# Fitting a minibinder to a rattlesnake phospholipase

How can a small protein cover exposed leucines and tryptophans while accommodating the charged and polar groups between them? This site on acidic phospholipase A2 Cvv-E6a, from Crotalus viridis viridis, poses that problem to a 69-residue minibinder. Structures and binding changes alike are computed predictions, not measurements.

Target: SLVQFETLIMKIAGRSGLLWYSAYGCYCGWGGHGLPQDATDRCCFVHDCCYGKATDCNPKTVSYTYSEENGEIVCGGDNPCGTQICECDKAAAICFRDNIPSYSNKYWLFLPKNCRGDPEPC

Starting binder: NKKEKKEVERLAKLIFEEFKTLSKEQKEKKLIIVSMFLMQFIKNRGDFPKEVIEGVAVLVELMKKEVAK

Backbone model:
Amino acid sequence: SLVQFETLIMKIAGRSGLLWYSAYGCYCGWGGHGLPQDATDRCCFVHDCCYGKATDCNPKTVSYTYSEENGEIVCGGDNPCGTQICECDKAAAICFRDNIPSYSNKYWLFLPKNCRGDPEPC
Amino acid sequence: NKKEKKEVERLAKLIFEEFKTLSKEQKEKKLIIVSMFLMQFIKNRGDFPKEVIEGVAVLVELMKKEVAK
């Protein structure tokens, strides 16, 4: 669920998803068109694609199961679609963490009109 | 449900504590976006539990008070 996604971002990347990734670039938040602007925006593009592959549940509301093992989030439980979404969220949180050094405030509140080009295929 | 409400309240508190550490300029910019995000949740309320919408609304009110200081 979105609540769990926020939790994973805080655990893995050390910052709030709502405060830092809710309106970033062309794909982080409610956006979904044009070319991704940087590595962080590409994290969101990949995450959007990942959600699109999970057709058996609602990614925003499904509750999934994970454990913490040796400092790692390990997805898994009784719901295969939930596990799919957990893997999407884990990968995005790791991607966000790994790209903090290139995170740029110039892409915060990036105007949708500047999101140009044909969408990349997933 | 009560479990999701408790978790949302816990997260809202953690998010607010992080928000308090930001510069005044960053606080102002983040408040605008979280408020816009709340409006999108309301517009698409069929896609989200009401507890999430209510939790973000409470967070926005806390953020407004913090910016006004």
């Amino acid at each position: 669920s979105l609540v769990q996604f926020e939790t994973l971002i805080m655990k893995i990347a050390g910052r709030s998803g709502l405060l830092w990734y809710s309106a970033y670039g062309c794909y982080c938040g409610w956006g979904g068109h044009g070319l991704p602007q940087d590595a962080t925006d590409r994290c969101c593009f990949v995450h959007d694609c990942c959600y699109g592959k999970a057709t058996d549940c609602n990614p925003k509301t499904v509750s999934y199961t994970y454990s913490e093992e040796n400092g790692e989030i390990v997805c898994g439980g009784d719901n295969p679609c939930g596990t799919q979404i957990c893997e999407c969220d884990k990968a995005a949180a790791i991607c966000f963490r790994d790209n903090i050094p290139s995170y740029s405030n110039k892409y915060w509140l990036f105007l949708p009109k500047n999101c140009r080009g044909d969408p990349e295929p997933c | 449900n009560k479990k999701e409400k408790k978790e949302v309240e816990r997260l809202a508190k953690l998010i607010f504590e992080e928000f308090k550490t930001l510069s005044k300029e960053q606080k102002e910019k983040k408040l605008i976006i979280v408020s816009m995000f709340l409006m999108q949740f309301i517009k698409n309320r069929g896609d989200f539990p009401k507890e999430v919408i209510e939790g973000v609304a409470v967070l926005v009110e806390l953020m407004k008070k913090e910016v006004a200081k």

Each variant is made from and compared with the reference, the best design so far. Swapped residues belong to the binder; three-letter names denote target residues unless marked otherwise.

## 1. Position 22

Problem: Loop leucine 22 grazes Trp20. Does swapping leucine 22 to phenylalanine retain, exceed or fall short of the reference's binding?

Solution: It is predicted to exceed it and becomes the reference. The ring rests against Leu19 and Trp20, probably covering hydrophobic surface that leucine hardly reaches.

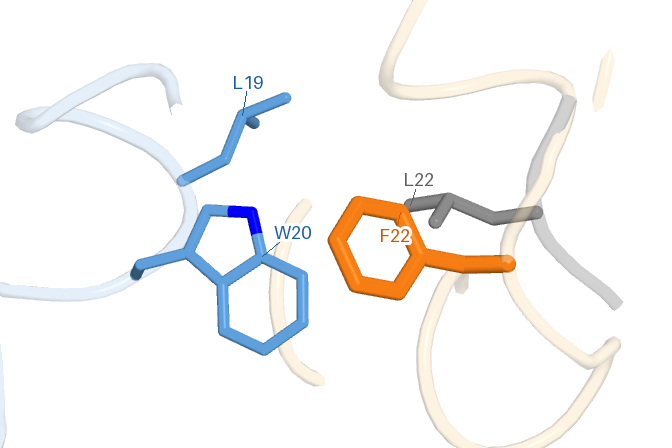
Leucine 22 (gray) to phenylalanine (orange), with target Leu19 and Trp20 (blue). Only one of the repeated predictions is pictured each time, with dashes for its possible hydrogen bonds; the text follows the consensus of the predictions, so the two can differ.

## 2. Position 11

Problem: Leucine 11, in the first helix, brushes Val3, Thr7 and Met10. Does leucine 11 to tyrosine hurt or help?

Solution: It hurts predicted binding badly. Tyrosine lies against Thr7 and Met10, but may be too bulky or polar beside this target helix.

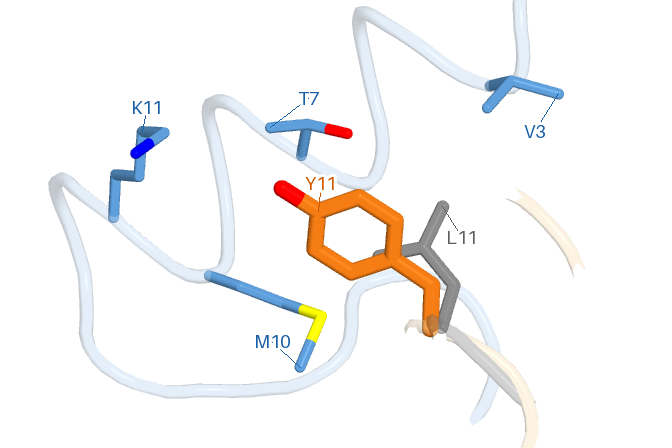
Leucine 11 to tyrosine, near Val3, Thr7 and Met10.

## 3. Position 40

Problem: Glutamine 40, in the second helix, leans on Trp30. Could you say whether glutamine 40 to glycine is likely to hurt?

Solution: No, predicted binding stays about the same, so the reference stands. The Trp30 contact disappears, suggesting it contributes little.

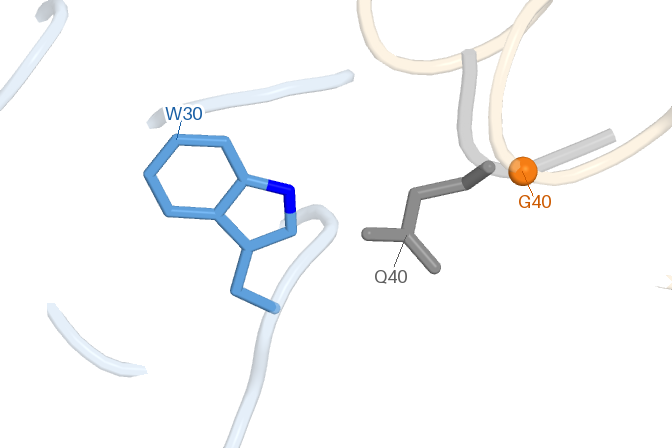
Glutamine 40 to glycine, beside Trp30.

## 4. Position 11

Problem: Leucine 11 to arginine replaces a side chain skimming Val3, Thr7 and Met10. How does this variant compare?

Solution: Its predicted binding falls far short. Arginine meets Thr7, and binder Glu18 stops packing against Ser16. A long, charged chain probably suits this partly nonpolar spot poorly.

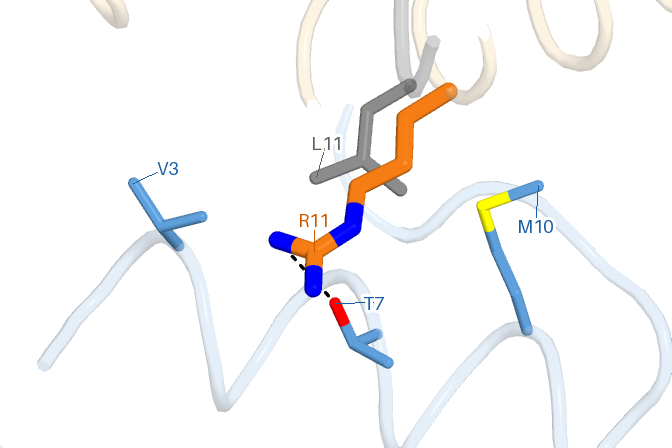
Leucine 11 to arginine, near Val3, Thr7 and Met10.

## 5. Position 30

Problem: Lysine 30, in the second helix, touches Leu19 and Trp108 and hydrogen-bonds to Leu19's backbone. Does lysine 30 to alanine hurt or help?

Solution: It helps predicted binding, giving a new reference. Alanine keeps only Trp108, but binder Phe22 and Gln26 now reach that ring too, and binder Ile15 gains Leu18. Removing the long chain may let its neighbours settle closer.

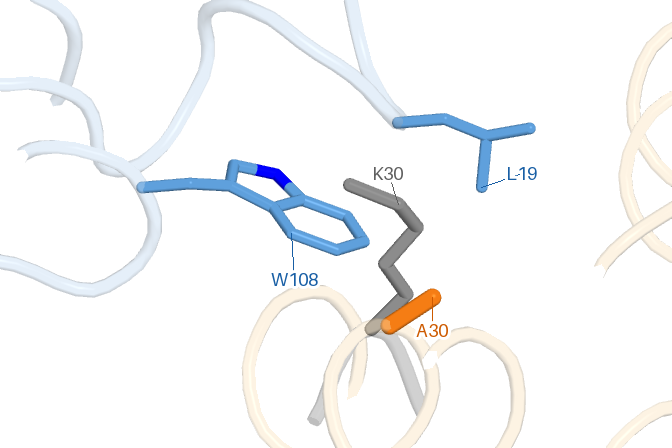
Lysine 30 to alanine, with Leu19 and Trp108.

## 6. Position 18

Problem: Glutamate 18, in the first helix, contacts Arg15, Ser16 and Leu19, hydrogen-bonding to Trp20 and Ser16's backbone. Is glutamate 18 to aspartate likely to hurt?

Solution: Yes, predicted binding weakens. Both hydrogen bonds survive, but the Arg15 contact goes, probably because aspartate is one carbon shorter.

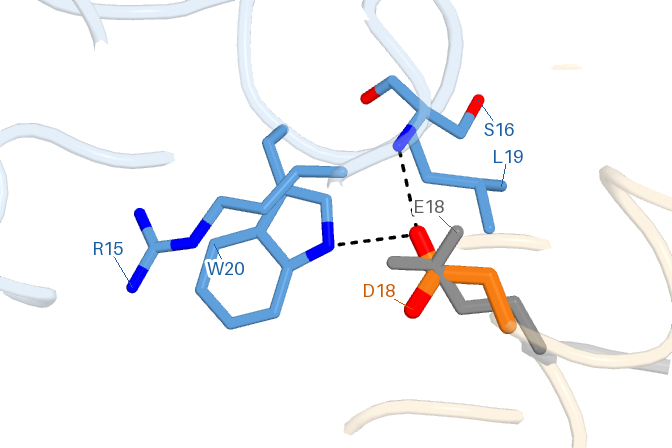
Glutamate 18 to aspartate, with Arg15, Ser16 and Trp20.

## 7. Position 18

Problem: Glutamate 18 to asparagine removes the charge facing Arg15, Ser16, Leu19 and Trp20. Does the variant match, beat or trail the reference?

Solution: It is predicted to trail far behind. Asparagine makes the same contacts as aspartate yet costs more, suggesting that negative charge near Arg15 matters alongside reach.

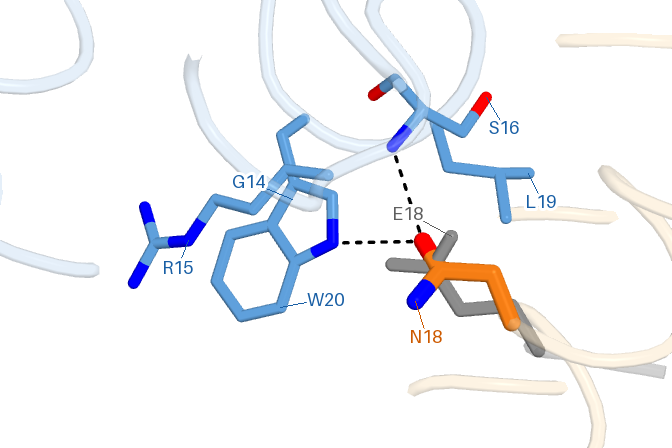
Glutamate 18 to asparagine, with Arg15, Ser16 and Trp20.

## 8. Position 29

Problem: Lysine 29, in the second helix, lies along Trp108 and Leu109 and hydrogen-bonds to Trp108's backbone. Does lysine 29 to tryptophan hurt or help?

Solution: It hurts modelled binding. Tryptophan touches both residues but loses the hydrogen bond, and contacts with Trp30 thin out elsewhere. Either loss could contribute.

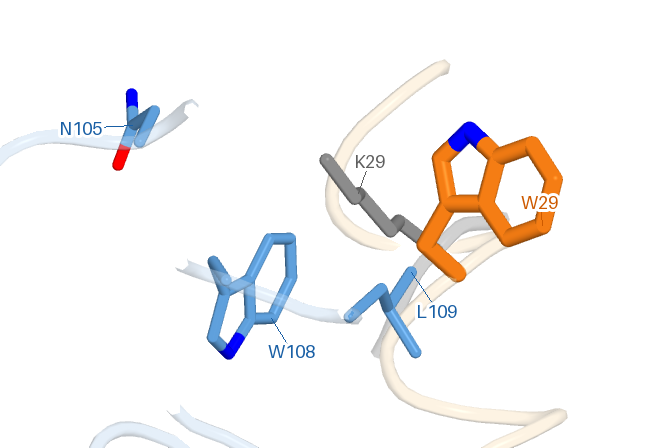
Lysine 29 to tryptophan, near Trp108 and Leu109.

## 9. Positions 15 and 33

Problem: First-helix isoleucine 15 contacts Glu6, Met10, Leu18 and Leu19; second-helix isoleucine 33 contacts Ala23, Trp108 and Leu109. Would isoleucine 15 to lysine with isoleucine 33 to valine hurt?

Solution: Yes, predicted binding drops sharply. The binder cannot be placed reliably, leaving its contacts unknown. Burying lysine's charge is a plausible cause, though this variant cannot separate the swaps.

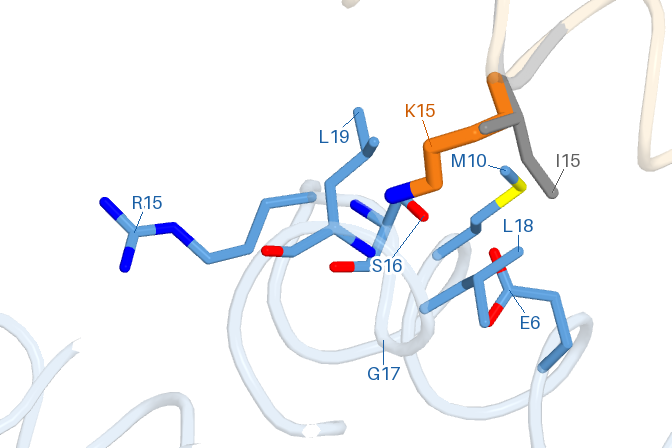
Isoleucine 15 to lysine, overlaid on the earlier design's pose, near Glu6, Met10, Leu18 and Leu19.

## 10. Position 40

Problem: Glutamine 40 now both touches and hydrogen-bonds to Trp30. Does glutamine 40 to glutamate retain, raise or lower binding?

Solution: It roughly retains predicted binding and is not carried forward. Glutamate meets Trp30 without the hydrogen bond, which appears dispensable.

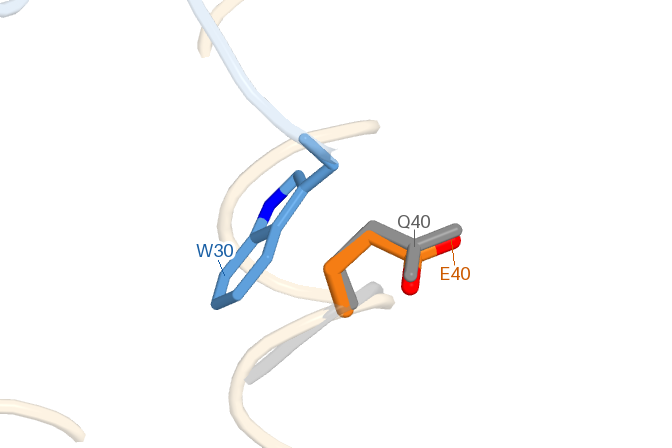
Glutamine 40 to glutamate, beside Trp30.

## 11. Position 40

Problem: Glutamine 40 to lysine puts positive charge at that same Trp30 contact. Does it hurt or help?

Solution: Neither, by prediction. Lysine also touches Trp30 without hydrogen-bonding, so this position seems indifferent to charge.

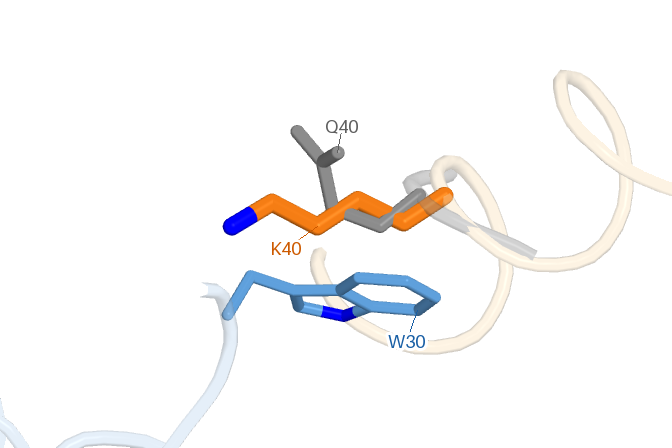
Glutamine 40 to lysine, beside Trp30.

## 12. Positions 11 and 33

Problem: Leucine 11 now rests on Val3 and Glu6, and isoleucine 33 on Ala23, Trp108 and Leu109. Is leucine 11 to valine with isoleucine 33 to valine likely to hurt?

Solution: No, computed binding holds, and the reference stays. Both valines keep those partners, which points toward lysine 15 as the trouble in variant 9.

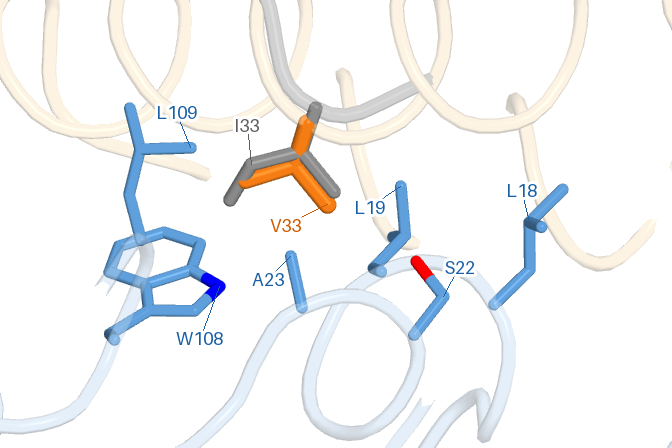
Isoleucine 33 to valine, with Ala23, Trp108 and Leu109.

## 13. Positions 19 and 52

Problem: First-helix phenylalanine 19 grazes Leu19; third-helix valine 52 grazes Val3. How does phenylalanine 19 to tyrosine with valine 52 to tryptophan compare?

Solution: Predicted binding is similar, and neither swap is kept. Tyrosine engages Leu19, while tryptophan reaches Leu2, Val3, Glu6 and Leu18. Losses elsewhere, including binder Phe37's contact with Leu18, may offset these gains.

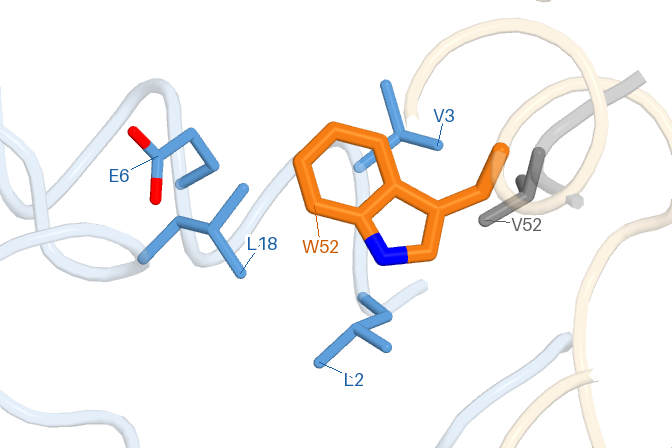
Valine 52 to tryptophan, with Leu2, Val3, Glu6 and Leu18.

## 14. Position 47

Problem: Aspartate 47, ending the second helix, scarcely reaches Asn58 and Thr61. Does aspartate 47 to asparagine hurt or help?

Solution: Neither is predicted, so aspartate stays. Asparagine remains equally peripheral, probably explaining why the charge matters little.

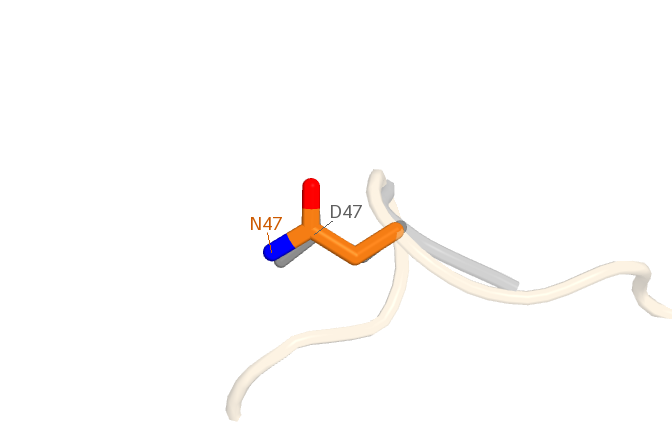
Aspartate 47 to asparagine, with no target residue close enough to draw.

## 15. Positions 4 and 41

Problem: First-helix glutamate 4 brushes Val3; second-helix phenylalanine 41 presses against Leu2 and Trp30. Could you say whether glutamate 4 to leucine with phenylalanine 41 to leucine hurts?

Solution: No, the pair is predicted to help and becomes the reference. Both leucines touch those partners only lightly. The contacts do not explain the gain, and neither swap can be credited alone.

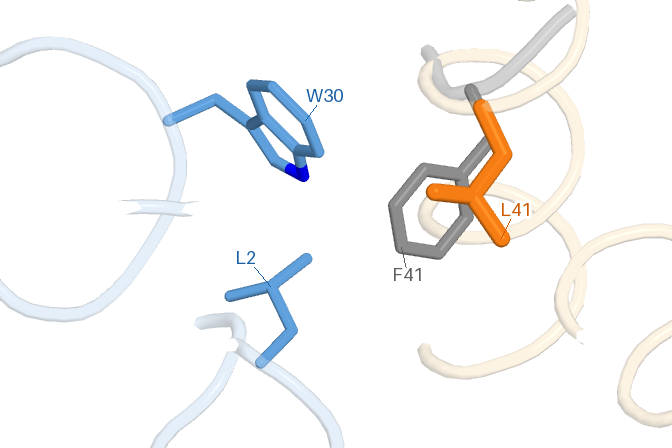
Phenylalanine 41 to leucine, with Leu2 and Trp30.

## 16. Position 4

Problem: Leucine 4 just reaches Val3. Does leucine 4 to isoleucine match, beat or trail the reference?

Solution: It roughly matches in predicted binding, so leucine stays. Isoleucine makes no lasting target contact, suggesting the light touch is unimportant.

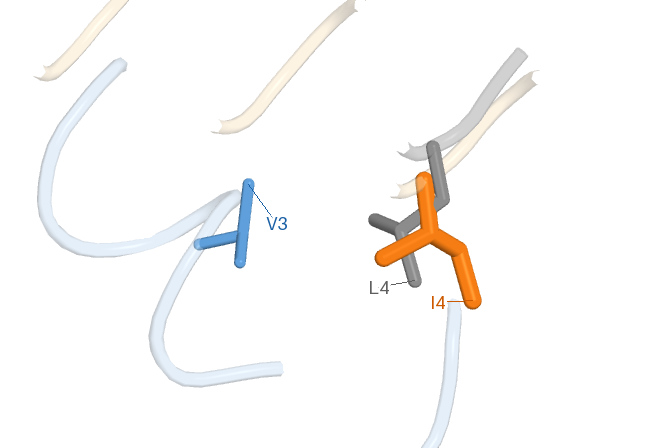
Leucine 4 to isoleucine, near Val3.

## 17. Position 61

Problem: Glutamate 61, in the third helix, has no consistent target partner. Does glutamate 61 to aspartate hurt or help?

Solution: Neither, by prediction, and it is set aside. Aspartate keeps the charge and also stays off the target, so presumably little changes.

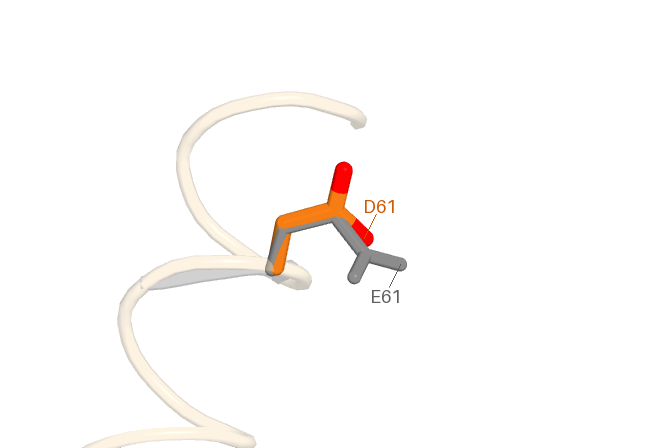
Glutamate 61 to aspartate, with no target residue close enough to draw.

## 18. Positions 29 and 33

Problem: Lysine 29 and isoleucine 33 share Trp108 and Leu109; the lysine bonds to Trp108's backbone, and the isoleucine also meets Ala23. Would lysine 29 to histidine with isoleucine 33 to tryptophan hurt?

Solution: Yes, predicted binding falls. Histidine keeps both partners but not the hydrogen bond, tryptophan loses Trp108, and binder Ile32 and Met36 lose Leu109. Crowding, the missing bond or both may be responsible.

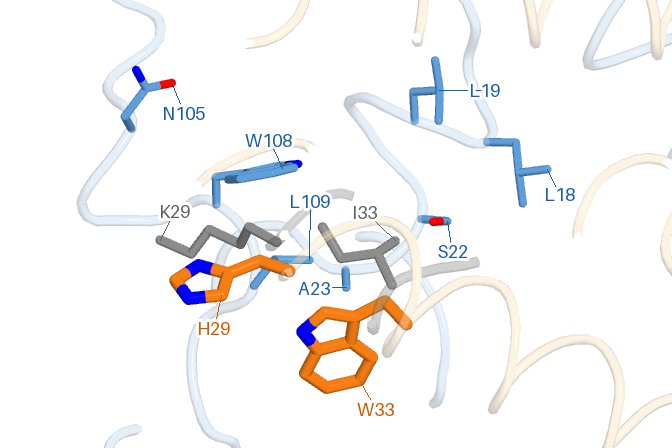
Isoleucine 33 to tryptophan and lysine 29 to histidine, with Ala23, Trp108 and Leu109.

## 19. Positions 48 and 59

Problem: Loop phenylalanine 48 contacts Leu2, Trp30 and Lys60; third-helix leucine 59 grazes Leu18. Does phenylalanine 48 to leucine with leucine 59 to methionine retain, raise or lower binding?

Solution: It roughly retains predicted binding, leaving the reference unchanged. Leucine skims Leu2, Lys60 and Thr61, and methionine skims Leu18. Binder Asn44 now meets Trp30 and binder Asp47 hydrogen-bonds to Asn58, perhaps compensating.

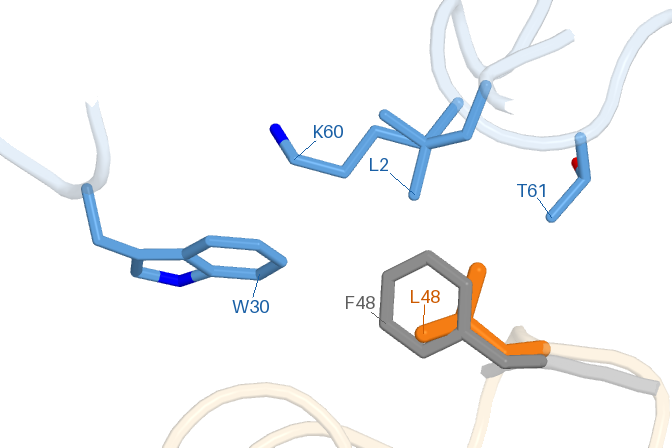
Phenylalanine 48 to leucine, with Leu2, Trp30 and Lys60.

## What the predictions favor

Variant 15 is the overall best, with far better predicted binding than the start and a confidently modelled interface. It carries leucine 22 to phenylalanine, lysine 30 to alanine, glutamate 4 to leucine and phenylalanine 41 to leucine.

Final binder: NKKLKKEVERLAKLIFEEFKTFSKEQKEKALIIVSMFLMQLIKNRGDFPKEVIEGVAVLVELMKKEVAK

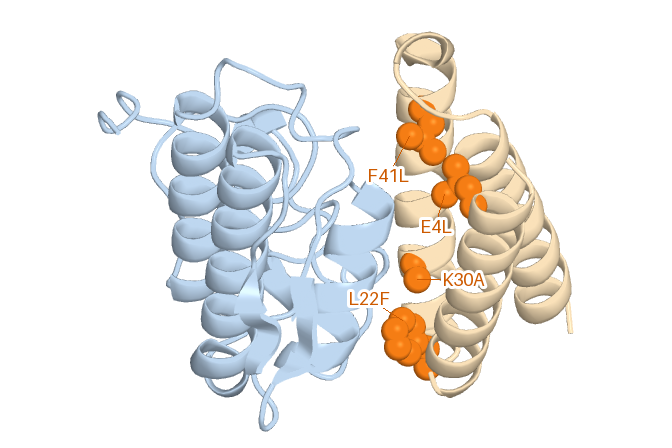
The final complex, with the target pale blue, the binder pale orange and changed side chains as orange spheres.

The predictions favor a hydrophobic face built around binder Ile15, Phe22, Ile33 and Phe37, although position 37 is never varied. They prefer an aromatic ring at 22, a small residue at 30 and modest aliphatic chains at 11 and 33. Leucines at 4 and 41 are favored as a pair. Binder Glu18 appears to supply both reach and charge near Arg15, and binder Lys29 a hydrogen bond to Trp108's backbone, while position 40 tolerates varied chemistry.

The predictions disfavor tyrosine or arginine at 11, shorter side chains at 18 (especially neutral asparagine) and tryptophan at 29. Paired swaps also caution against lysine at 15, and against histidine at 29 with tryptophan at 33.